User: The target is membrane protein EE50 from an unclassified Proboscivirus, or possibly one domain of it. Its sequence is MKLTHHTGNLKIFIYCCVFFIYIALNQQKGVMSIQTITRTNIRNESVSLGGNITFGVNASNYQMVAWMHNSSQIIVHWDGGKHRVTRPNVKSETPTHITILNAGFNDSGLYTLIVFTNLSSTKYFFLNVNGTDGI
The starting minibinder is NALRELDSEAGLLREPVKSARRMIEFLEELIEEAERSGGPDAPAEIEKYRRYIREFQRELDAA

Structure prediction before any mutation:
Amino acid sequence: MKLTHHTGNLKIFIYCCVFFIYIALNQQKGVMSIQTITRTNIRNESVSLGGNITFGVNASNYQMVAWMHNSSQIIVHWDGGKHRVTRPNVKSETPTHITILNAGFNDSGLYTLIVFTNLSSTKYFFLNVNGTDGI
Amino acid sequence: NALRELDSEAGLLREPVKSARRMIEFLEELIEEAERSGGPDAPAEIEKYRRYIREFQRELDAA
Repeated sequence: MKLTHHTGNLKIFIYCCVFFIYIALNQQKGVMSIQTITRTNIRNESVSLGGNITFGVNASNYQMVAWMHNSSQIIVHWDGGKHRVTRPNVKSETPTHITILNAGFNDSGLYTLIVFTNLSSTKYFFLNVNGTDGI
Repeated sequence: NALRELDSEAGLLREPVKSARRMIEFLEELIEEAERSGGPDAPAEIEKYRRYIREFQRELDAA
């Protein structure tokens, strides 16, 4: 009778150890992913004033997509059937791409793409609108 | 040049936190809209948005 109780405690202890090892490994993976996104995976984009530019990623099987400008304005939202674009000079023919038309200086800045599957994935693009016209 | 790059990227390092907070706010707005509409899919949509909020909150807590 008491052996069954001690055996149950040993199983619980082993599962807890495996769980903590799993958490530690996932935390290391998570930290590496964040560092990659913020330090090396910021994509720089450039367009001349008045020009057009398209940028994004190739992705599939997403449930929802959002684009932000300067971490404040949601400019594109897609959620499986509804595709909303809130800026007149912005197009988004596929949810994971954005086209800036007739770019002005206020289109410069950070664009954040968030792609939602089972987990979210975030990608950063920094757009610089240059004052030299490309005529 | 490494110091100037770090200063420029230090300004950008706050952007993931701002983006996550704004996304949580947007997801809360979507929950409110789903609650107002009250359609047959609303409970499933709300649970989906709450799961995404928990993911972003965990990322903010780890930062």
Where does it sit?

Model: Its second and third helices lie across a face of target strands bearing M64, A66, M68, I74, H77, I114 and F116, bordered by loops containing S71 and N118. All structures and binding changes here come from computation, not measurement.

User: In the binder, L6 has no lasting contact, F26 rests on target I74 and H77, and Y52 lies against target M64 and F116 while hydrogen bonding to Q63 and the T117 backbone. What verdict would you give L6F+F26I+Y52F?

Model: Strongly unfavourable; predicted binding drops sharply, and no reliable arrangement of the complex emerges. Losing the ring at 26 or the hydroxyl at 52 could matter, but this step cannot separate the replacements. The start remains the running best.

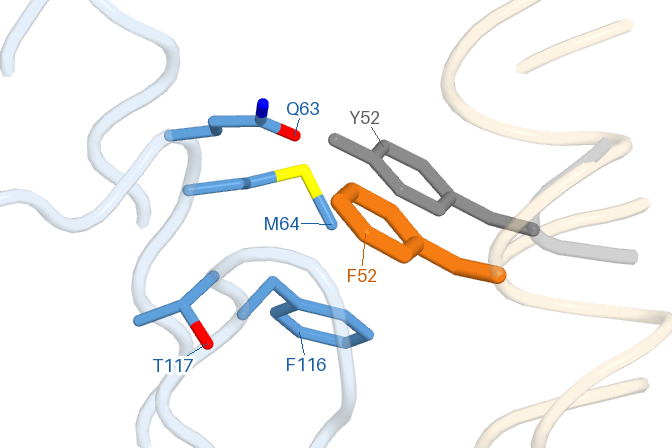
Y52F beside target Q63, M64, F116 and T117, with the old side chain gray, the new one orange and target residues blue. Here and below, any dashes link polar atoms that lie close in one sampled model; the text goes by what most predictions agree on, which may be fewer bonds.

User: Binder E9 makes no consistent contact. Would E9K be considered affinity-maturing?

Model: No, predicted affinity stays flat. The binder settles somewhat differently, but K9 also stays clear of the target, which probably explains why reversing the charge matters little. It is not kept.

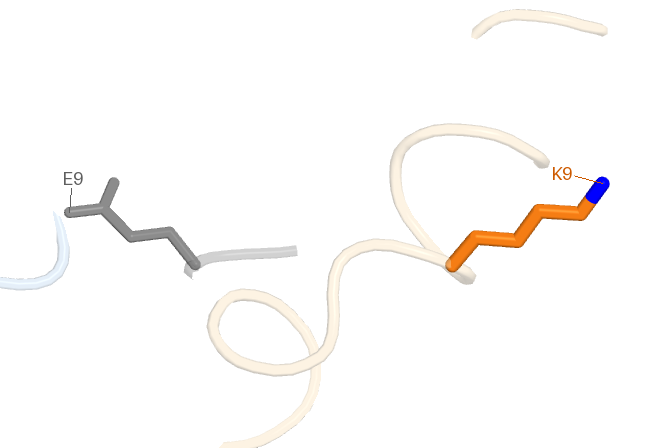
E9K, with the old binder laid onto the new pose and no target residue near enough to draw.

User: Binder S19, on the second helix, hydrogen bonds to target S71 and T112. Give a verdict on S19I: tighter, looser or the same?

Model: Tighter, by prediction. I19 fits against target M68, S71, T112 and Y124. Covering this partly nonpolar patch with a larger, greasy side chain apparently outweighs the lost hydrogen bonds. Elsewhere, binder E33 gains a salt bridge to target R84, while binder E15 loses its backbone hydrogen bond to target S71. S19I becomes the running best.

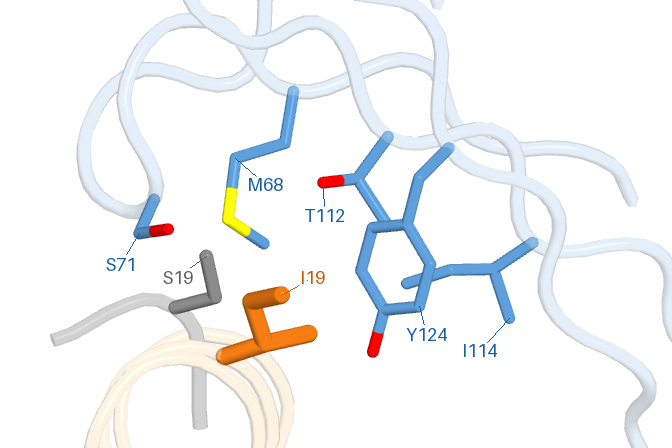
S19I among target M68, S71, T112, I114 and Y124.

User: Binder E55, on the third helix, touches target L119 and hydrogen bonds to S120. How would you judge E55L?

Model: Neutral; computed binding is level. L55 has no persistent contact and the binder repositions, so the glutamate's interactions at this loop seem dispensable. The running best keeps E55.

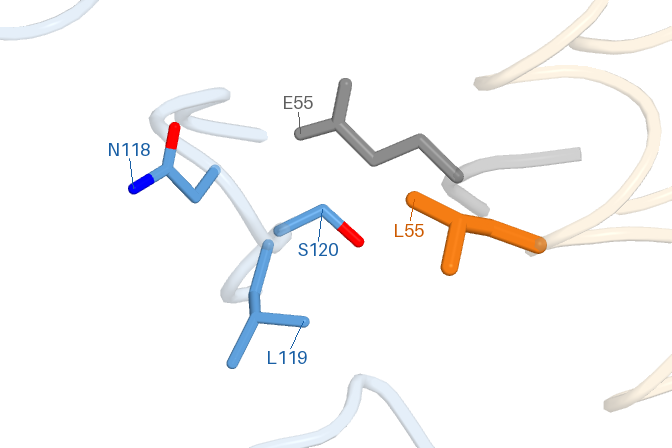
E55L near target N118, L119 and S120.

User: Binder L3 grazes target N44 and F126, P16 grazes target Y124, and K48 forms a salt bridge with target D79. Does L3K+P16E+K48M mature affinity?

Model: Yes, it is predicted to. K3 lies against target F126, E16 against T36 and M48 against Q63. Binder Y49 trades a hydrogen bond to target D79 for contact with M64. Closer packing may help, as may removing a proline from the second helix, but no single replacement can take the credit. All three join S19I in the running best.

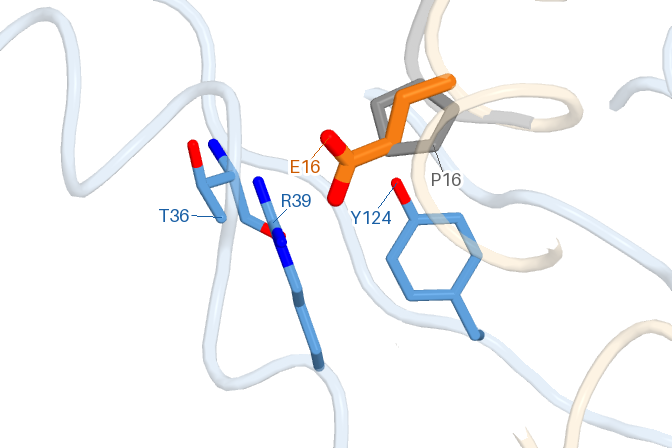
P16E with target T36, R39 and Y124.

User: Binder L13 has no regular partner, Y52 still meets target Q63, M64, F116 and T117, and E55 meets L119 and S120. Is L13R+Y52N+E55L tighter, looser or the same?

Model: Looser, in the model. R13 finds no partner, N52 retains only target F116, and L55 moves to target M32 and I34. Binder M23 also loses target A66. Since E55L was neutral earlier, the shrunken side chain at 52 is a reasonable suspect, though this step does not isolate it. None is kept.

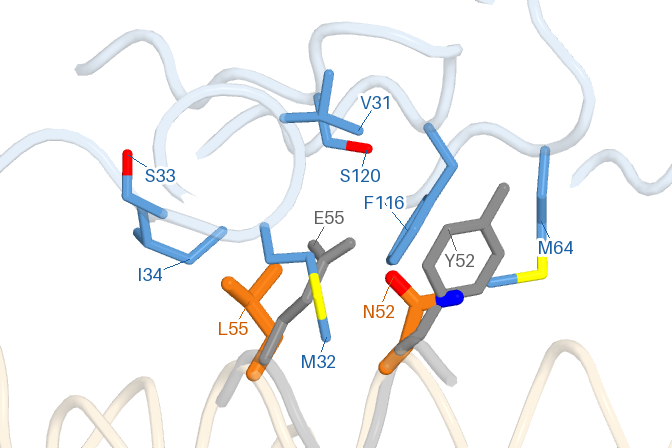
Y52N and E55L with target M32, I34, M64, F116 and S120.

User: Binder K18 leans on target S71. What is your verdict on K18E?

Model: Unfavourable; predicted binding goes down. E18 only brushes S71, and a new contact between binder A2 and target F126 does not make up for it. The lysine's longer chain may reach this loop better, or its charge may suit the surroundings. K18 stays.

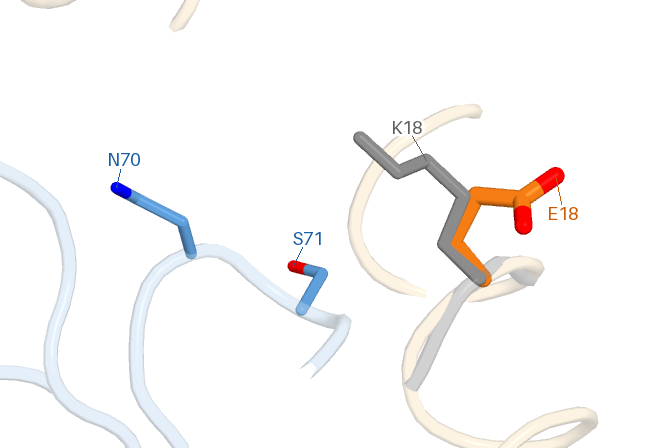
K18E beside target N70 and S71.

User: Binder Y52 covers target M64 and F116 and hydrogen bonds to Q63 and the T117 backbone. Would Y52N alone count as affinity-maturing?

Model: No, it erodes predicted affinity. N52 touches only F116, and binder M23 again loses target A66. Asparagine is probably too short to cover the nonpolar surface or reach the tyrosine's polar partners. This replacement could by itself account for the decline with L13R+Y52N+E55L. Y52 stays.

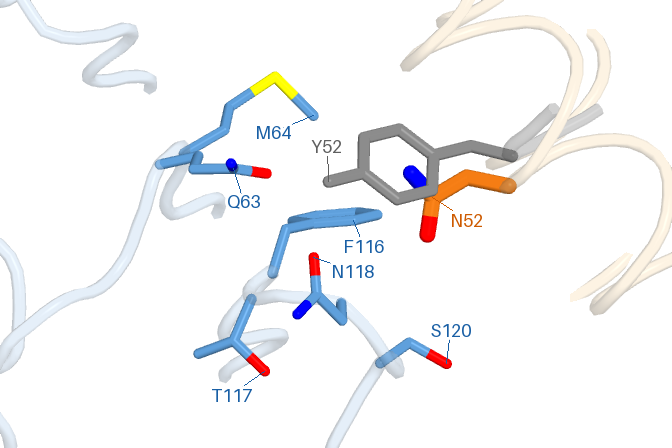
Y52N among target Q63, M64, F116, T117, N118 and S120.

User: Binder M23, in the middle of the second helix, nestles among target A66, M68, I114 and F116. Tighter, looser or the same for M23Q?

Model: Much looser, by prediction. Q23 keeps M68 and I114 but loses A66 and F116, and binder L30 leaves target H77. New contacts elsewhere do not compensate. Glutamine is close to methionine in size, so the likely cost is burying a polar amide in a hydrophobic patch. M23 stays.

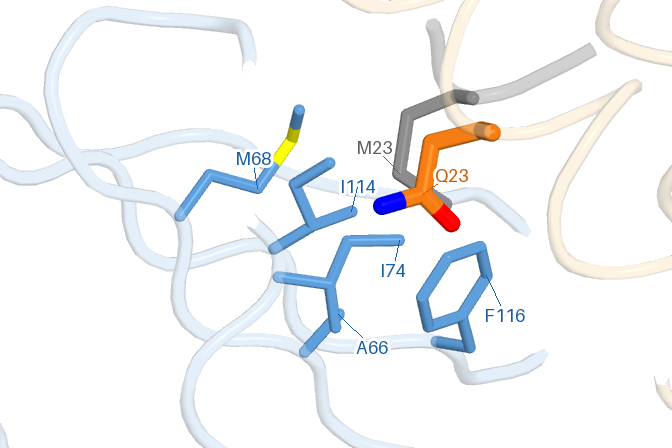
M23Q among target A66, M68, I74, I114 and F116.

User: Binder R22 lies along target M68 and S72 and hydrogen bonds to the S72 backbone. How do you rate R22K?

Model: Unfavourable; modelled binding falls. K22 keeps the same partners and the hydrogen bond, so the contacts do not explain the loss. Arginine's broad, flat tip may simply fit better. R22 stays.

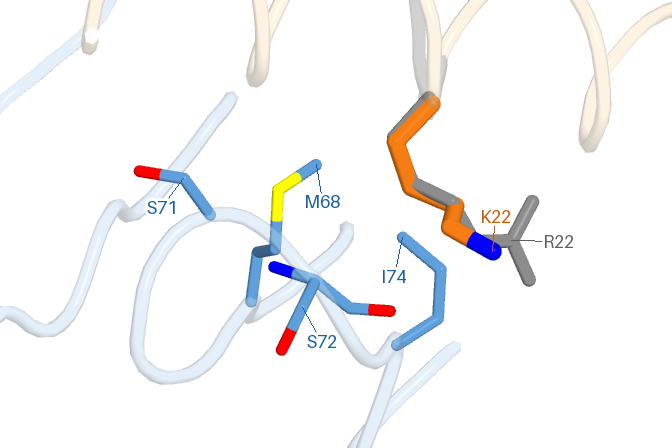
R22K beside target M68, S71, S72 and I74.

User: Binder E16 touches target T36, K18 touches S71, and L30 touches M64 and H77. Is E16V+K18R+L30H affinity-maturing?

Model: No, it severely erodes predicted affinity, leaving no trustworthy placement for the binder. A polar histidine may suit target M64 poorly, and valine is less helix-friendly than glutamate, but the cause cannot be assigned. The running best is unchanged.

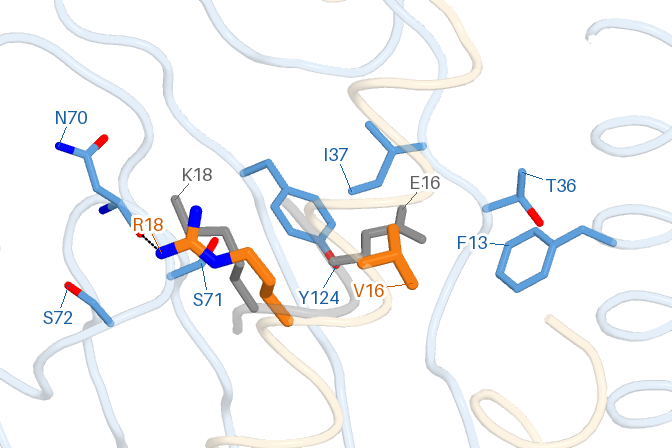
E16V and K18R with target T36, I37, N70, S71, S72 and Y124.

User: Binder A2 has no stable contact, L12 skims target R39 and I42, and Y49 rests on target M64. Does A2V+L12D+Y49V bind tighter, looser or the same?

Model: Far looser, according to the prediction, with no dependable bound structure. Removing the ring beside target M64 or putting an acid at 12 could each contribute, but neither is tested alone here. None is carried forward.

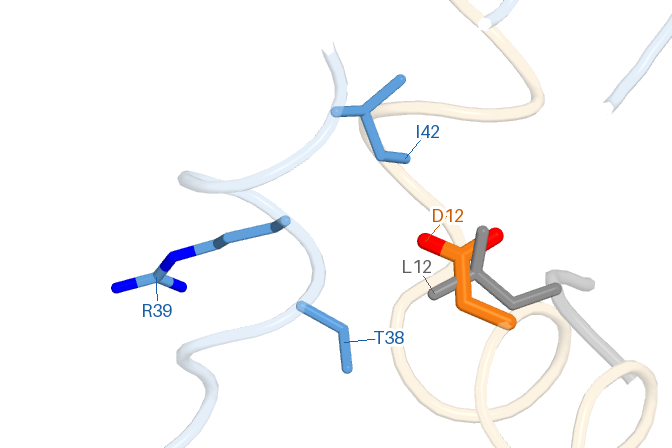
L12D near target T38, R39 and I42.

User: Given binder L12's light contact with target R39 and I42, what verdict does L12Q get?

Model: Neutral; predicted binding is flat. Q12 meets target I37, and binder D7 gains a salt bridge to target R39, with no net benefit. This peripheral position apparently does not need a hydrophobic side chain. L12 stays.

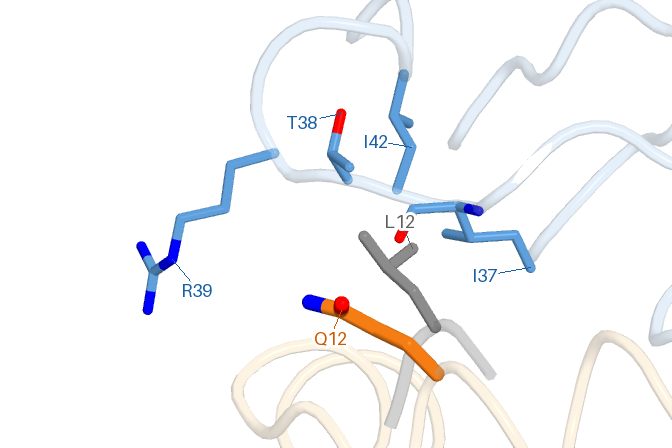
L12Q near target I37, T38, R39 and I42.

User: Starting from the same leucine beside target R39 and I42, would L12M mature affinity?

Model: No, computed affinity holds steady. M12 reaches target T40 and Y124, and binder K3 hydrogen bonds to target N44, while binder E16 loses target T36. The gains and losses may cancel. It is not kept.

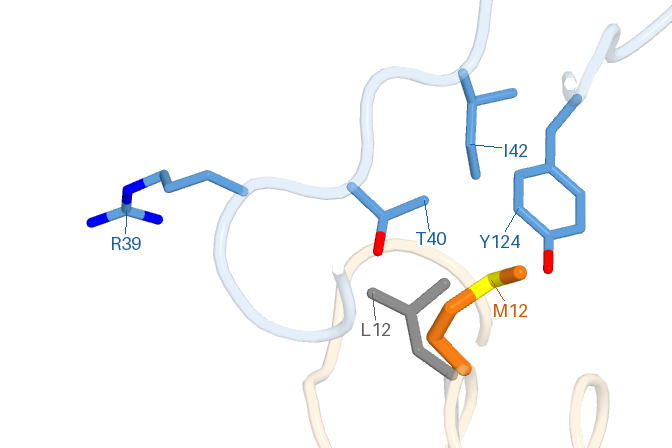
L12M with target R39, T40, I42 and Y124.

User: Binder F26 sits on target I74 and H77, L30 on M64 and H77, and E59 has no fixed partner. Your verdict on F26G+L30F+E59D: tighter, looser or the same?

Model: Much looser, as modelled. G26 hardly reaches target I74, F30 meets I74, H77 and R84, and D59 stays unengaged. The binder moves, and its Y52 loses the hydrogen bond to target T117. Glycine removes a ring and tends to destabilize helices, a plausible but unisolated cause that the new ring at 30 fails to offset. None is kept.

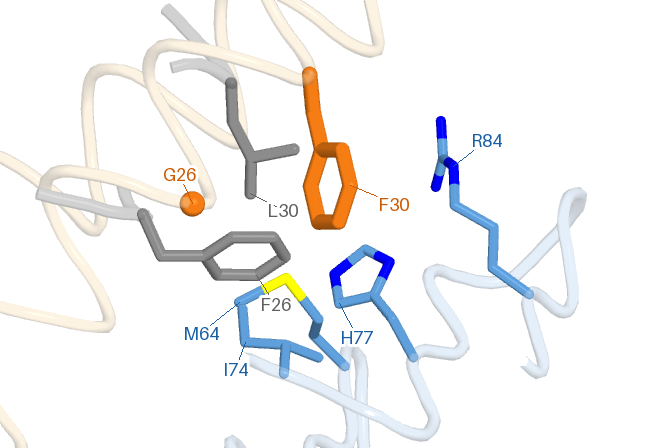
L30F and F26G with target M64, I74, H77 and R84.

User: Binder K3 contacts target F126, F26 contacts I74 and H77, and F56 contacts F116. What would you say of K3A+F26H+F56L?

Model: Neutral; predicted binding is about the same. A3 loses contact and L56 turns to target I34. H26 keeps both partners and adds a hydrogen bond to target H77, suggesting that another flat ring can substitute here, although opposing effects could be hidden in the combination. The running best stands.

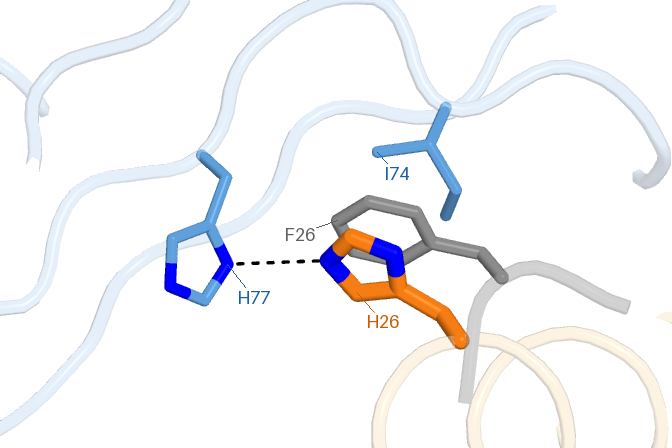
F26H against target I74 and H77.

User: Binder L12 still just brushes target R39 and I42. Would L12E be affinity-maturing?

Model: No, it lowers predicted affinity. E12 only skims R39, forming no salt bridge, and binder L6 loses target F126. With glutamine and methionine tolerated and aspartate part of a combination that fared badly, negative charge seems unwelcome here, though the contacts do not show why. L12 stays.

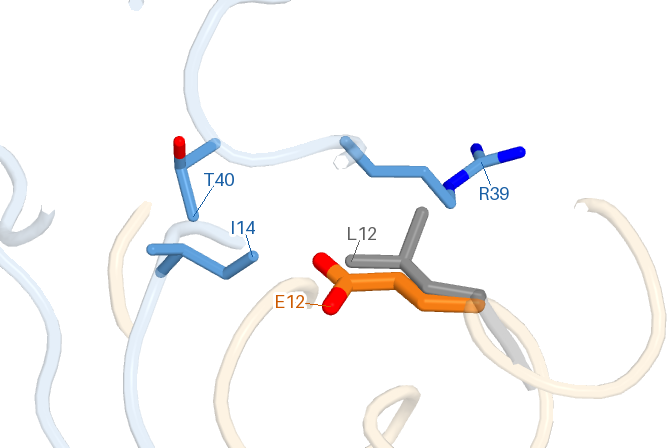
L12E near target I14, R39 and T40, with the old binder laid onto the new pose.

User: In the running best, binder E9 makes glancing contact with target R39. Is E9P tighter, looser or the same?

Model: The same, by prediction. P9 has no lasting contact. The position lies near the start of the second helix, where proline is often tolerated, and appears to contribute little to binding. E9 stays.

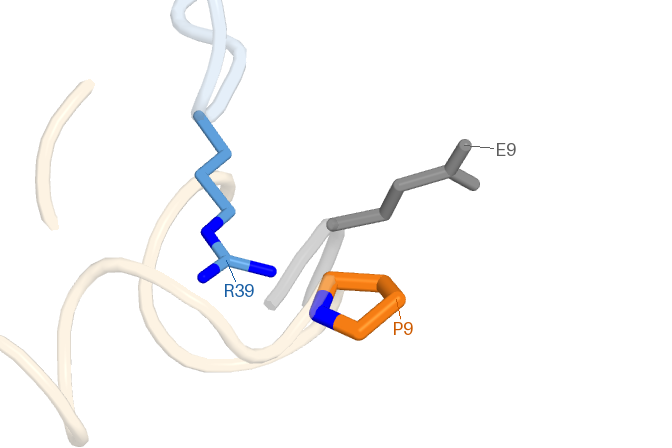
E9P near target R39.

User: Binder K3 rests on target F126, M23 on A66, M68, I114 and F116, and F56 on F116. What verdict would you give K3E+M23L+F56M?

Model: Unfavourable; expected binding goes down. E3 still touches target F126, M56 moves to I34, and L23 keeps I114 and F116 but loses A66 and M68. Because other replacements at 3 and 56 were tolerated in combination, leucine's shorter reach is the likeliest cause, though it is not isolated. None is kept.

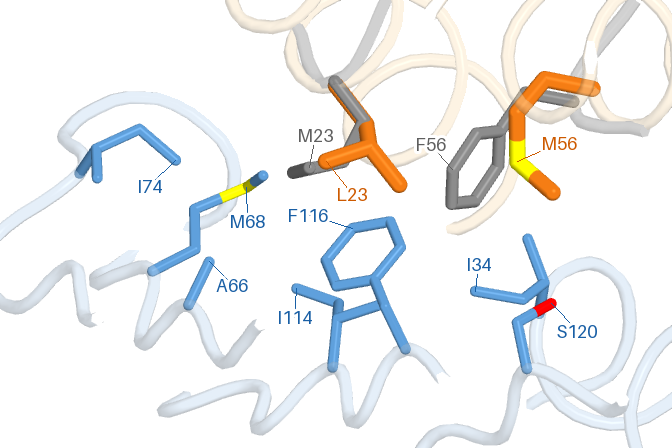
M23L and F56M with target I34, A66, M68, I114 and F116.

User: Which design is best overall, and what does this target want?

Model: The best is L3K+P16E+S19I+K48M, with a confidently modelled interface and far better predicted binding than the start. Its sequence is NAKRELDSEAGLLREEVKIARRMIEFLEELIEEAERSGGPDAPAEIEMYRRYIREFQRELDAA

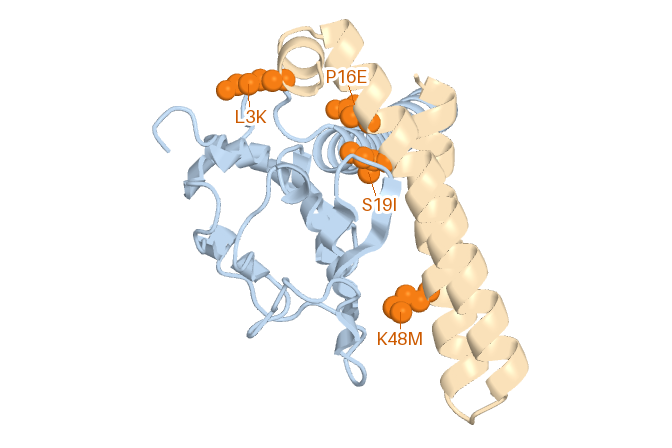
The final complex, with the target pale blue, the binder pale orange and side chains that differ from the start as orange spheres.

The predictions favor a hydrophobic core on the binder's second helix: isoleucine at 19 against target M68 and T112, and a long, flexible methionine at 23 spanning target A66, M68, I114 and F116. On the third helix, they favor tyrosine at 52, whose ring covers target M64 and F116 while the residue hydrogen bonds to Q63 and T117. Along the target's S71 and S72, they prefer lysine to glutamate at binder position 18 and arginine to lysine at 22.

Evidence from combinations is less certain, but supports a flat ring at binder position 26 against target I74 and H77, and keeping binder L30 and Y49 beside target M64. Binder K3, E16 and M48 help as a group, while positions 9 and 55 appear forgiving. The predictions argue against a polar side chain at 23, a short one at 52, acids at 12 or 18 and, more tentatively, removing the ring at 26.